The target was methylamine utilization protein from Rhodospirillales.

Target sequence: MRKAIALLTMGLITVGSTVWACSIVVEQRNRSFLQKEISIKIGDKVIFVNSDDYGHNVYSETDGSSFDIGLQEPGERLSVVFDTPGTVEVKCRIHPRMQLTVEVVE

Starting nanobody (numbered sequentially, not by an antibody scheme): QVQLVESGGGLVQAGGSLRLSCTASGRTSSIRDYAWFRQAPGKEREFLATVLVKNDRTYYMDSVKGRFTISRDKGKNTVYLQMDSLKPEDTAVYYCTAYDKEEPGSAYWGQGTQVTVSS

Predicted starting complex, target first:
Amino acid sequence: MRKAIALLTMGLITVGSTVWACSIVVEQRNRSFLQKEISIKIGDKVIFVNSDDYGHNVYSETDGSSFDIGLQEPGERLSVVFDTPGTVEVKCRIHPRMQLTVEVVE
Amino acid sequence: QVQLVESGGGLVQAGGSLRLSCTASGRTSSIRDYAWFRQAPGKEREFLATVLVKNDRTYYMDSVKGRFTISRDKGKNTVYLQMDSLKPEDTAVYYCTAYDKEEPGSAYWGQGTQVTVSS
């Protein structure tokens, strides 16, 4: 696609032309992540949305990609940026059977 | 830049009670919620209970609901876990955690306090 190359050149625009990070929404409902796996690029943000009427949590202990957002109240939207390539296993501390696989590609 | 120190652990007979304390110091104004975890020998860490700083709302896991109570001393940066009707399976190292409201995904952990429940 020629249009992407043209956007990269921009002299007229003083600031970056450049790389855009995307946001991806993952909904939690019925004690599940609605997706079982997702594929994202380095630097993408995942917005976790608690659509249940009770608390959730989102965490990972995957080496090099660990995080824990703490308590996620009903309706709360909390985001995590994934900066390390690889496979990240994402879970909930409150509901141990909830699992999401995040594949972070370059 | 938050430090958490747990205290109050020890040896107790089954059916007994203990009260754990967790004192936060440092940049405590950024803390959004506190939680208690435990880790028994050979097992993974288990989340137990949490309390929100904003409104003192609490959540409990079913395994401890009705026996454990999380509470906070407002303005003192101290969180408690009152543990009643203790059982040998409650034997574990108990950890306090705190979560940053300005950087989701950031968590602070204490070094833990041992609780041993004998029959």

Every structure and every effect on binding described here was computed rather than measured.

## Variant 1: Y59F

Tyr59, in the binder's CDR2, lay against the target's Gly55 and Leu71. In the prediction, Y59F appeared detrimental to binding, and the starting design was kept. Phe59 rested on the target's Ile94 instead, while the binder's Arg45 came near the like-charged target Arg93. The lost hydroxyl may have helped position the ring.

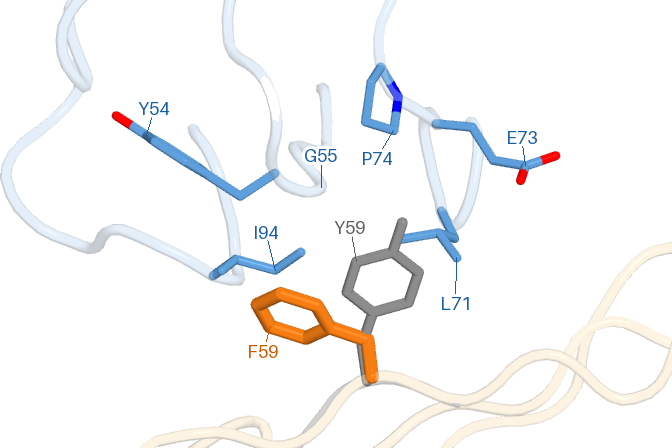
Y59F near the target's Gly55, Leu71 and Ile94, with the old side chain gray, the new one orange and target residues blue. Only one of the repeated predictions is pictured each time, with dashes for its possible hydrogen bonds; the text goes by what most predictions agree on, which may be fewer bonds.

## Variant 2: G105D

Gly105, in the binder's CDR3, formed a backbone-to-backbone hydrogen bond with the target's Asp68. Basically, G105D pushed predicted binding far downward, and it was dropped. The variant could not be placed reliably on the target, plausibly because the new carboxylate would be repelled by that of Asp68.

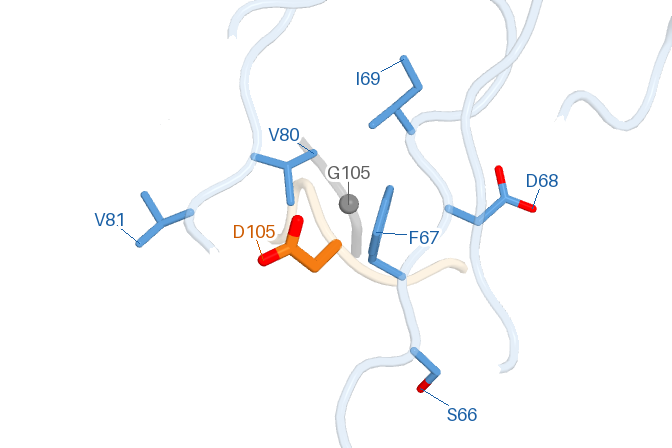
G105D, laid onto the earlier design's pose, near the target's Phe67, Asp68 and Ile69.

## Variant 3: D33S

The binder's Asp33, in CDR1, touched the target's Leu71 and hydrogen-bonded to its backbone. The D33S variant was predicted to bind better and became the best design so far. Ser33 only grazed Leu71, but the binder's Tyr99 gained contact with the target's Ile69. A smaller side chain may have let neighboring residues settle against this target loop.

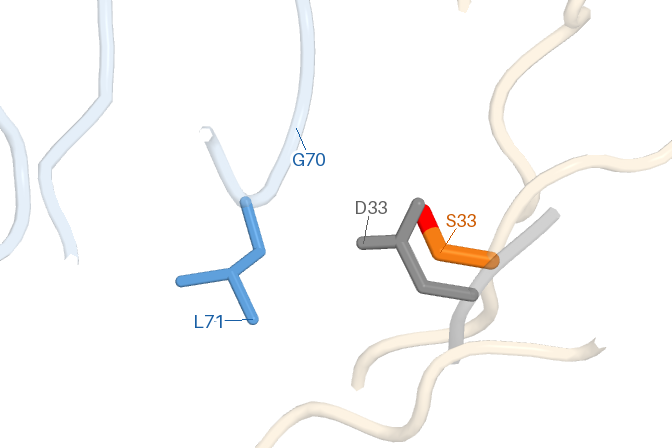
D33S beside the target's Gly70 and Leu71.

## Variant 4: R32H+A107R

The binder's Arg32, in CDR1, hydrogen-bonded to the backbone of the target's Ile69 and Leu71 and formed a salt bridge with its Glu76. Ala107, in CDR3, just brushed the target's Asp68. When introduced together, R32H+A107R severely impaired predicted binding and were discarded. No dependable binding mode emerged. Histidine lacks arginine's reach and steady charge, but this variant could not separate the two substitutions.

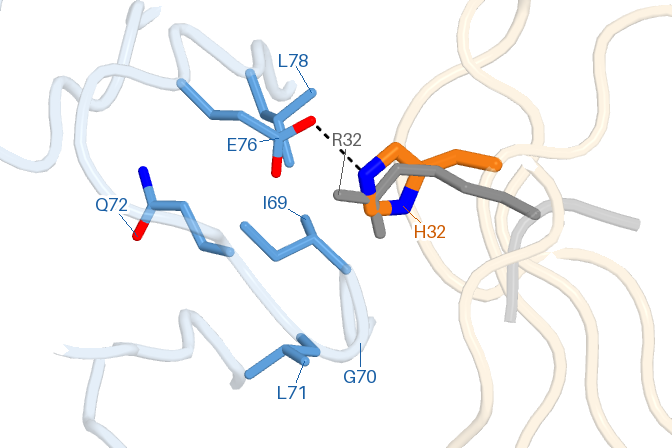
R32H near the target's Ile69, Leu71 and Glu76.

## Variant 5: S33N

The binder's Ser33 made only slight contact with the target's Leu71. The prediction placed S33N below the best design so far, so serine stayed. Asn33 regained the packing and backbone hydrogen bond that aspartate had made with Leu71, while the binder's Tyr99 lost the target's Ile69. Since asparagine is uncharged, serine's advantage probably lay in its size.

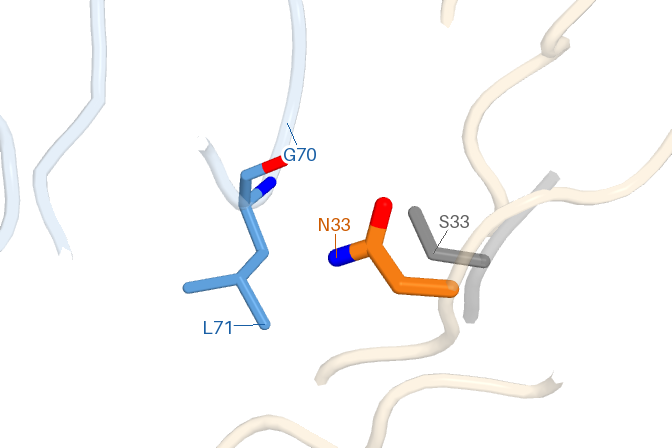
S33N beside the target's Gly70 and Leu71.

## Variant 6: G105N

The binder's Gly105 held the target's Asp68 through its backbone. The G105N change hurt predicted binding and was not retained. Asn105 leaned on the target's Phe67, but the backbone hydrogen bond disappeared, apparently a poor exchange. The penalty was milder than with aspartate, consistent with an added cost for negative charge here.

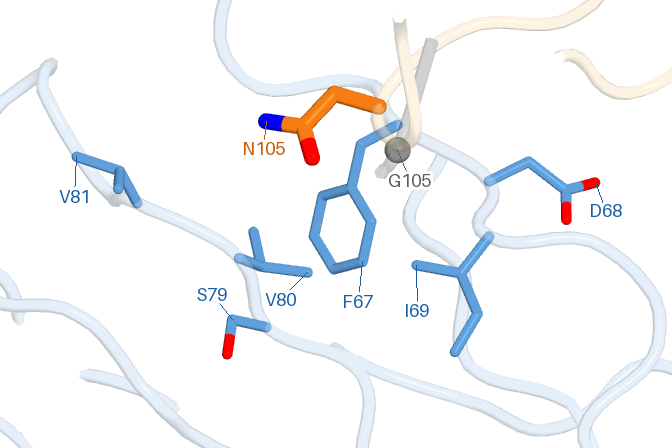
G105N near the target's Phe67, Asp68 and Ile69.

## Variant 7: G105M

Next, a flexible, nonpolar side chain replaced the binder's Gly105, the backbone partner of the target's Asp68. G105M appeared harmful to modelled binding, and glycine remained. Met105 preserved the hydrogen bond and touched the target's Ile69, and the binder's Tyr59 and Ala107 also gained contacts. The binder's Arg45 approached the target's Arg93, a possible repulsion, but otherwise the contacts did not explain the decline.

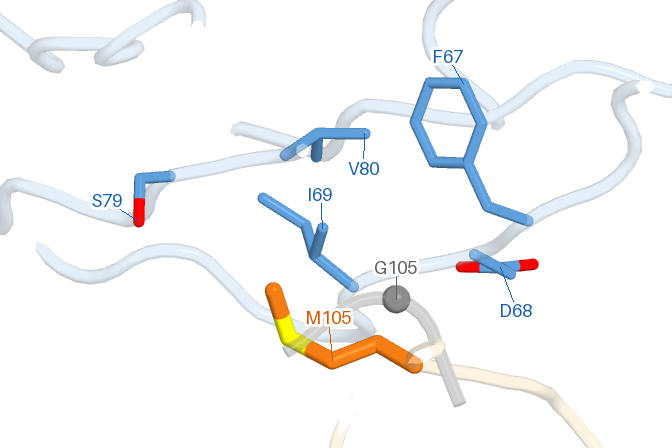
G105M near the target's Phe67, Asp68 and Ile69.

## Variant 8: R32I

The binder's Arg32 linked the backbone of the target's Ile69 and Leu71 with its Glu76. Basically, R32I drove predicted binding steeply downward, and it was rejected. The model found no convincing arrangement for the complex. Isoleucine's side chain can neither donate hydrogen bonds nor pair with a carboxylate, so the substitution probably removed an anchor.

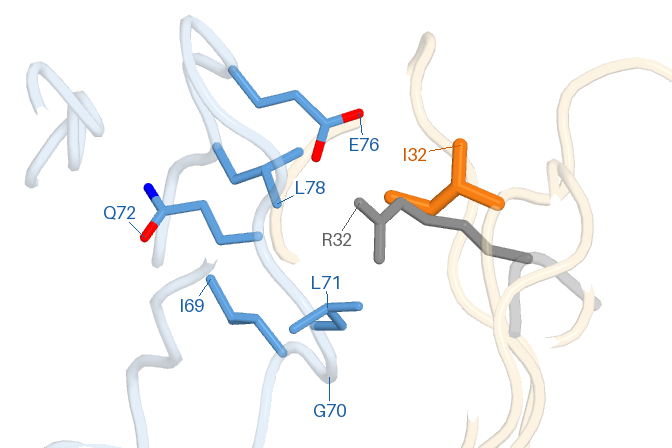
R32I near the target's Ile69, Leu71 and Glu76.

## Variant 9: N55S+G105D

The binder's Asn55, in CDR2, lightly touched the target's Glu73, while Gly105 bonded to the backbone of the target's Asp68. For the N55S+G105D variant, computed binding was far worse, and neither substitution was kept. Ser55 still just reached Glu73. Asp105 lost the hydrogen bond and merely skimmed the target's Phe67, Asp68, Val80 and Val81. Given its earlier result alone, G105D was the likelier cause.

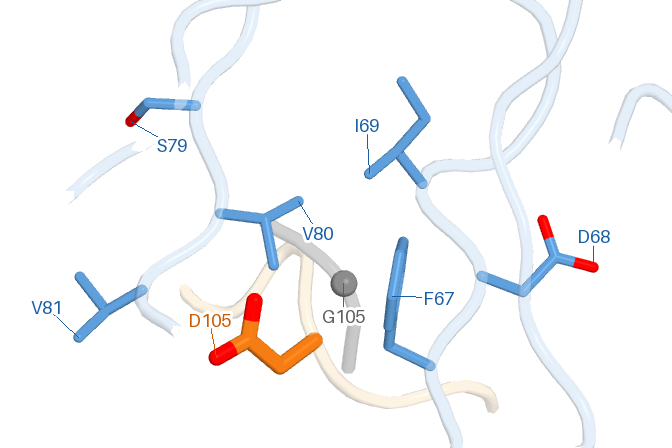
G105D near the target's Phe67, Asp68, Val80 and Val81.

## Variant 10: Y99Q

The binder's Tyr99, in CDR3, lay along the target's Asp68, Ile69 and Gly70 and hydrogen-bonded to Asp68. When introduced into this binder, Y99Q weakened predicted binding, so tyrosine stayed. Gln99 kept Ile69 and Gly70 but let go of Asp68, and new contacts from the binder's Asn55 and Pro104 did not compensate. A broad aromatic ring probably covered this stretch better.

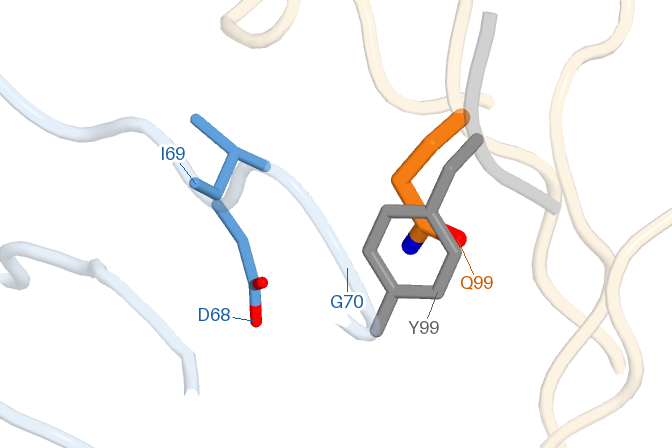
Y99Q beside the target's Asp68, Ile69 and Gly70.

## Variant 11: T50D+Y59W

In the binder's CDR2, Thr50 rested on the target's Leu71, and Tyr59 now sat against its Ile94. Computationally, T50D+Y59W fell below the best design so far and was set aside. Asp50 added a hydrogen bond to the Leu71 backbone, and Trp59 spanned the target's Tyr54, Leu71 and Ile94. Burying a charge or fitting a larger ring could have outweighed these gains; neither substitution was tested alone.

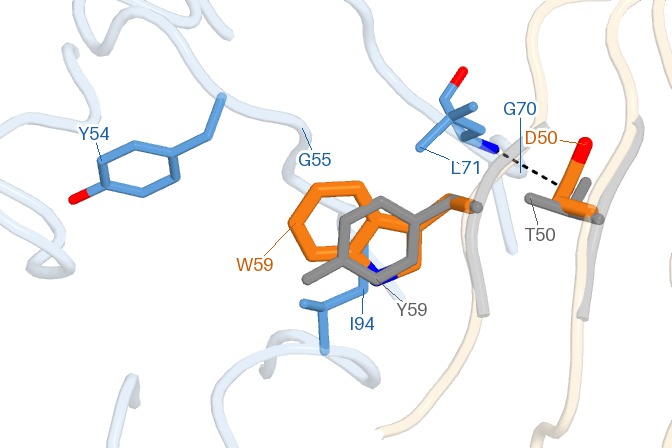
T50D+Y59W near the target's Tyr54, Leu71 and Ile94.

## Variant 12: A107R

The binder's Ala107 had only glancing contact with the target's Asp68. The A107R change hurt modelled binding, and alanine was retained. Arg107 formed a salt bridge with Asp68 but also sat close to the target's Arg93, whose positive charge may have offset the attraction. The drop was smaller than for R32H+A107R, suggesting that R32H had added to that loss.

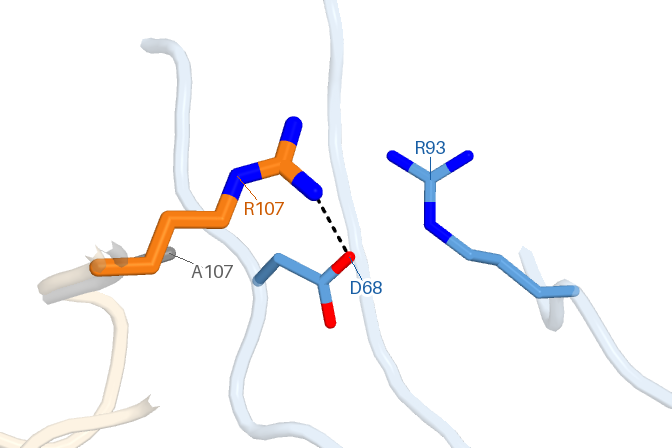
A107R near the target's Asp68 and Arg93.

## Variant 13: R32S

Serine replaced the binder's Arg32, which reached the target's Glu76 and the backbone of its Ile69 and Leu71. R32S appeared strongly detrimental to predicted binding and was abandoned. Ser32 found no lasting partner, and the binder shifted on the target. Polarity alone seemed insufficient without arginine's length and charge.

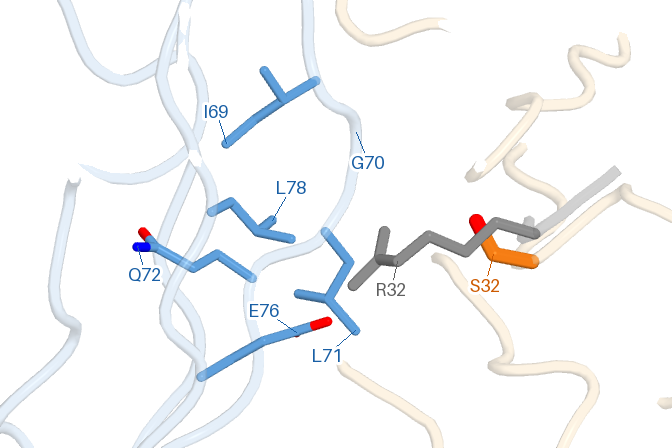
R32S near the target's Ile69, Leu71 and Glu76.

## Variant 14: L52S+Y59F

In the binder's CDR2, Leu52 lay against the target's Leu71 and Glu73, and Tyr59 against its Ile94. Basically, L52S+Y59F pushed predicted binding upward, and both joined D33S in the best design so far. Ser52 hydrogen-bonded to Glu73, Phe59 stayed on Ile94, and the binder's Arg32 gained the target's Leu78. A hydroxyl plausibly suited the carboxylate better than leucine had, although this variant alone could not apportion credit.

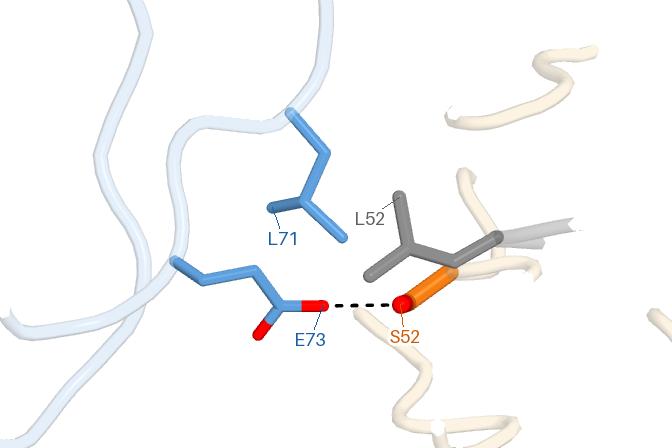
L52S beside the target's Leu71 and Glu73.

## Variant 15: S52K

The binder's Ser52 hydrogen-bonded to the target's Glu73. For the S52K variant, the interface was predicted to bind far worse, so serine remained. Lys52 touched the target's Leu71 and formed salt bridges with its Glu73 and Glu76, contacts that did not account for the loss. The long side chain may have crowded the site or competed with the binder's Arg32 for Glu76.

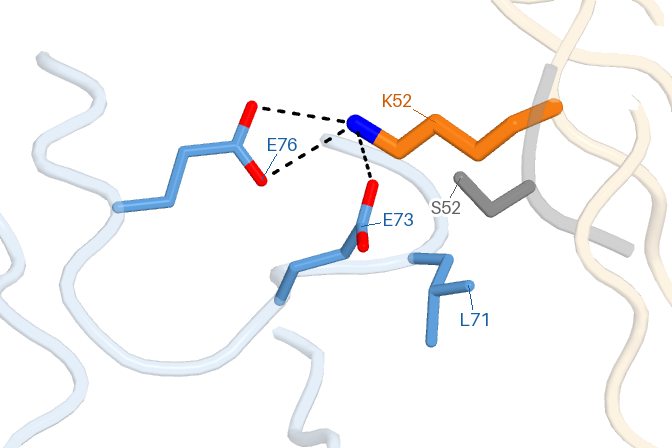
S52K near the target's Leu71, Glu73 and Glu76.

## Variant 16: F59Y

The binder's Phe59 rested on the target's Ile94. When introduced into this binder, F59Y improved predicted binding and was carried forward. The restored tyrosine contacted the target's Tyr54, Gly55, Leu71 and Ile94 and hydrogen-bonded to the Gly55 backbone, which probably steadied the ring. The binder's Ser33, Phe47 and Met61 gained packing too. This reversal also isolated L52S as the helpful half of the earlier pair.

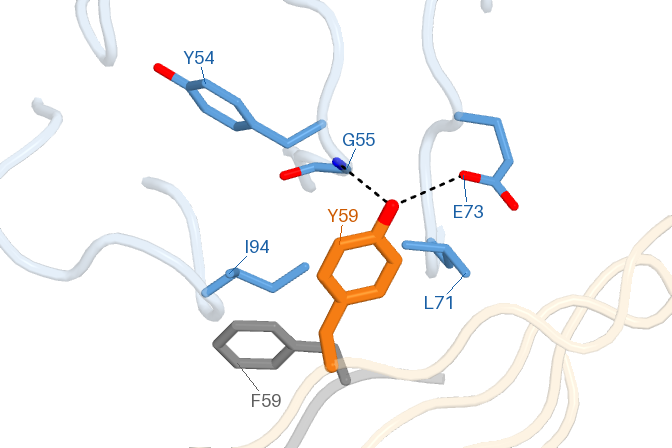
F59Y near the target's Tyr54, Gly55, Leu71 and Ile94.

## Variant 17: G105Y

The binder's Gly105 still met the target's Asp68 backbone to backbone. The prediction put G105Y about level with the best design so far, and glycine was kept. Tyr105 preserved that bond, touched the target's Ile69, Leu78 and Val80, and hydrogen-bonded to the backbone of its Ser79. A large side chain could therefore fit, though its added contacts perhaps only repaid the cost of accommodating it.

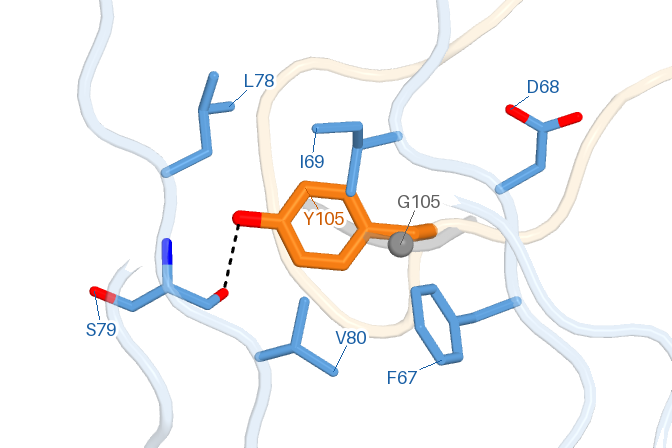
G105Y near the target's Asp68, Ile69, Leu78, Ser79 and Val80.

## Variant 18: R32Y+Y99K

The binder's Arg32 engaged the target's Ile69, Leu71, Glu76 and Leu78, while Tyr99 covered the target's Asp68, Ile69 and Gly70. The R32Y+Y99K change badly hurt predicted binding and was discarded. No trustworthy placement was found. Losing Arg32 could have sufficed, judging by its other replacements, so the effect of Lys99 remained unknown.

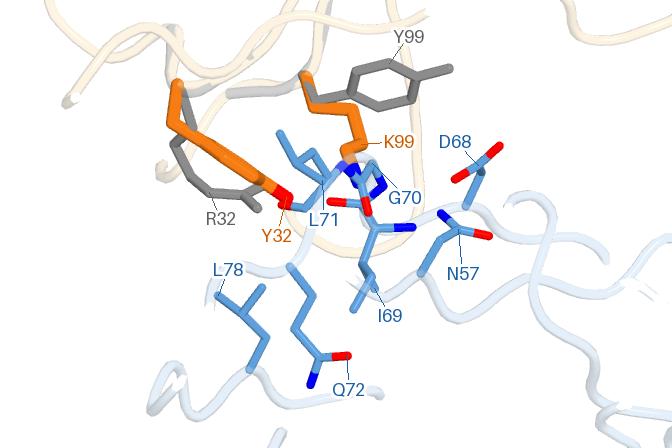
R32Y+Y99K, laid onto the earlier design's pose, near the target's Asp68, Ile69, Gly70 and Leu71.

## Variant 19: Y99E

The ring of the binder's Tyr99 lay across the target's Asp68, Ile69 and Gly70. Y99E appeared highly detrimental to computed binding and was not adopted. The complex had no well-defined arrangement. Glutamate both removed the ring and would have put negative charge beside Asp68, which may explain why it cost more than neutral glutamine had.

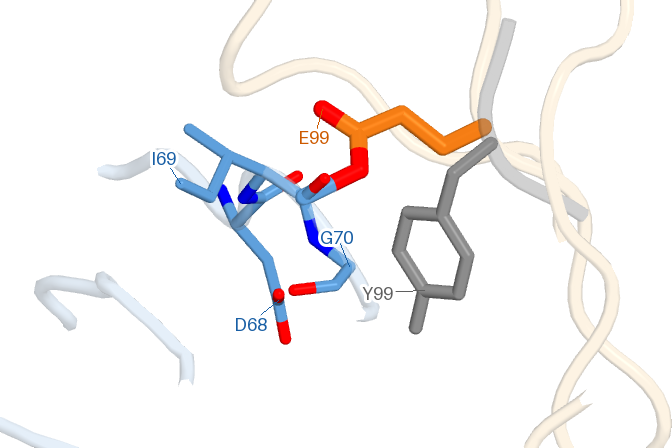
Y99E beside the target's Asp68, Ile69 and Gly70.

## The final design

The best design overall was variant 16, which differed from the start by D33S+L52S. It was predicted to bind far better than the starting nanobody, with a confidently modelled interface.

Final sequence: QVQLVESGGGLVQAGGSLRLSCTASGRTSSIRSYAWFRQAPGKEREFLATVSVKNDRTYYMDSVKGRFTISRDKGKNTVYLQMDSLKPEDTAVYYCTAYDKEEPGSAYWGQGTQVTVSS

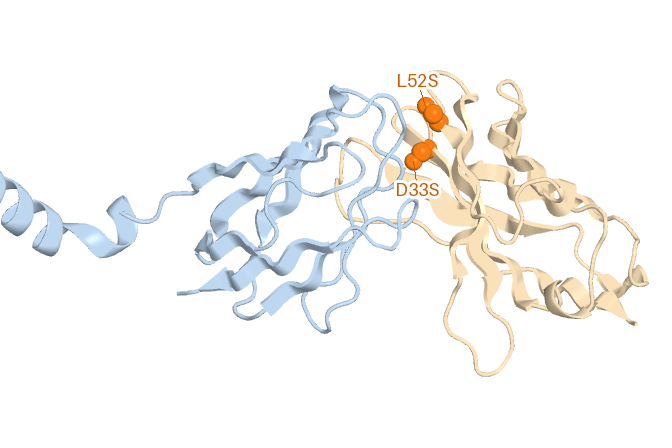
The final complex, with the target pale blue, the binder pale orange and the side chains that differ from the start as orange spheres.

## What the predictions favored

The interface centered on the target's loop from Asp68 to Glu73. The predictions favored arginine at binder position 32, bonding to that loop's backbone and pairing with the target's Glu76; every variant lacking it fared far worse. They also favored tyrosine at binder position 99, covering the target's Asp68 to Gly70, and at 59, bridging the target's Gly55, Leu71 and Ile94.

Small serines were preferred at binder position 33, beside the target's Leu71, and at 52, bonding to its Glu73. At binder position 105, glycine and tyrosine did about equally well, both keeping the backbone bond to the target's Asp68. The binder's framework residues Phe37, Phe47 and Met61 covered the target's Arg93, Ile94 and Pro96, but were never varied.

The predictions argued against acidic residues at binder positions 99 and 105, near the target's Asp68, and against lysine at 52 or arginine at 107, despite their salt bridges. Extra contacts often brought no predicted gain, and both lasting substitutions made a side chain smaller.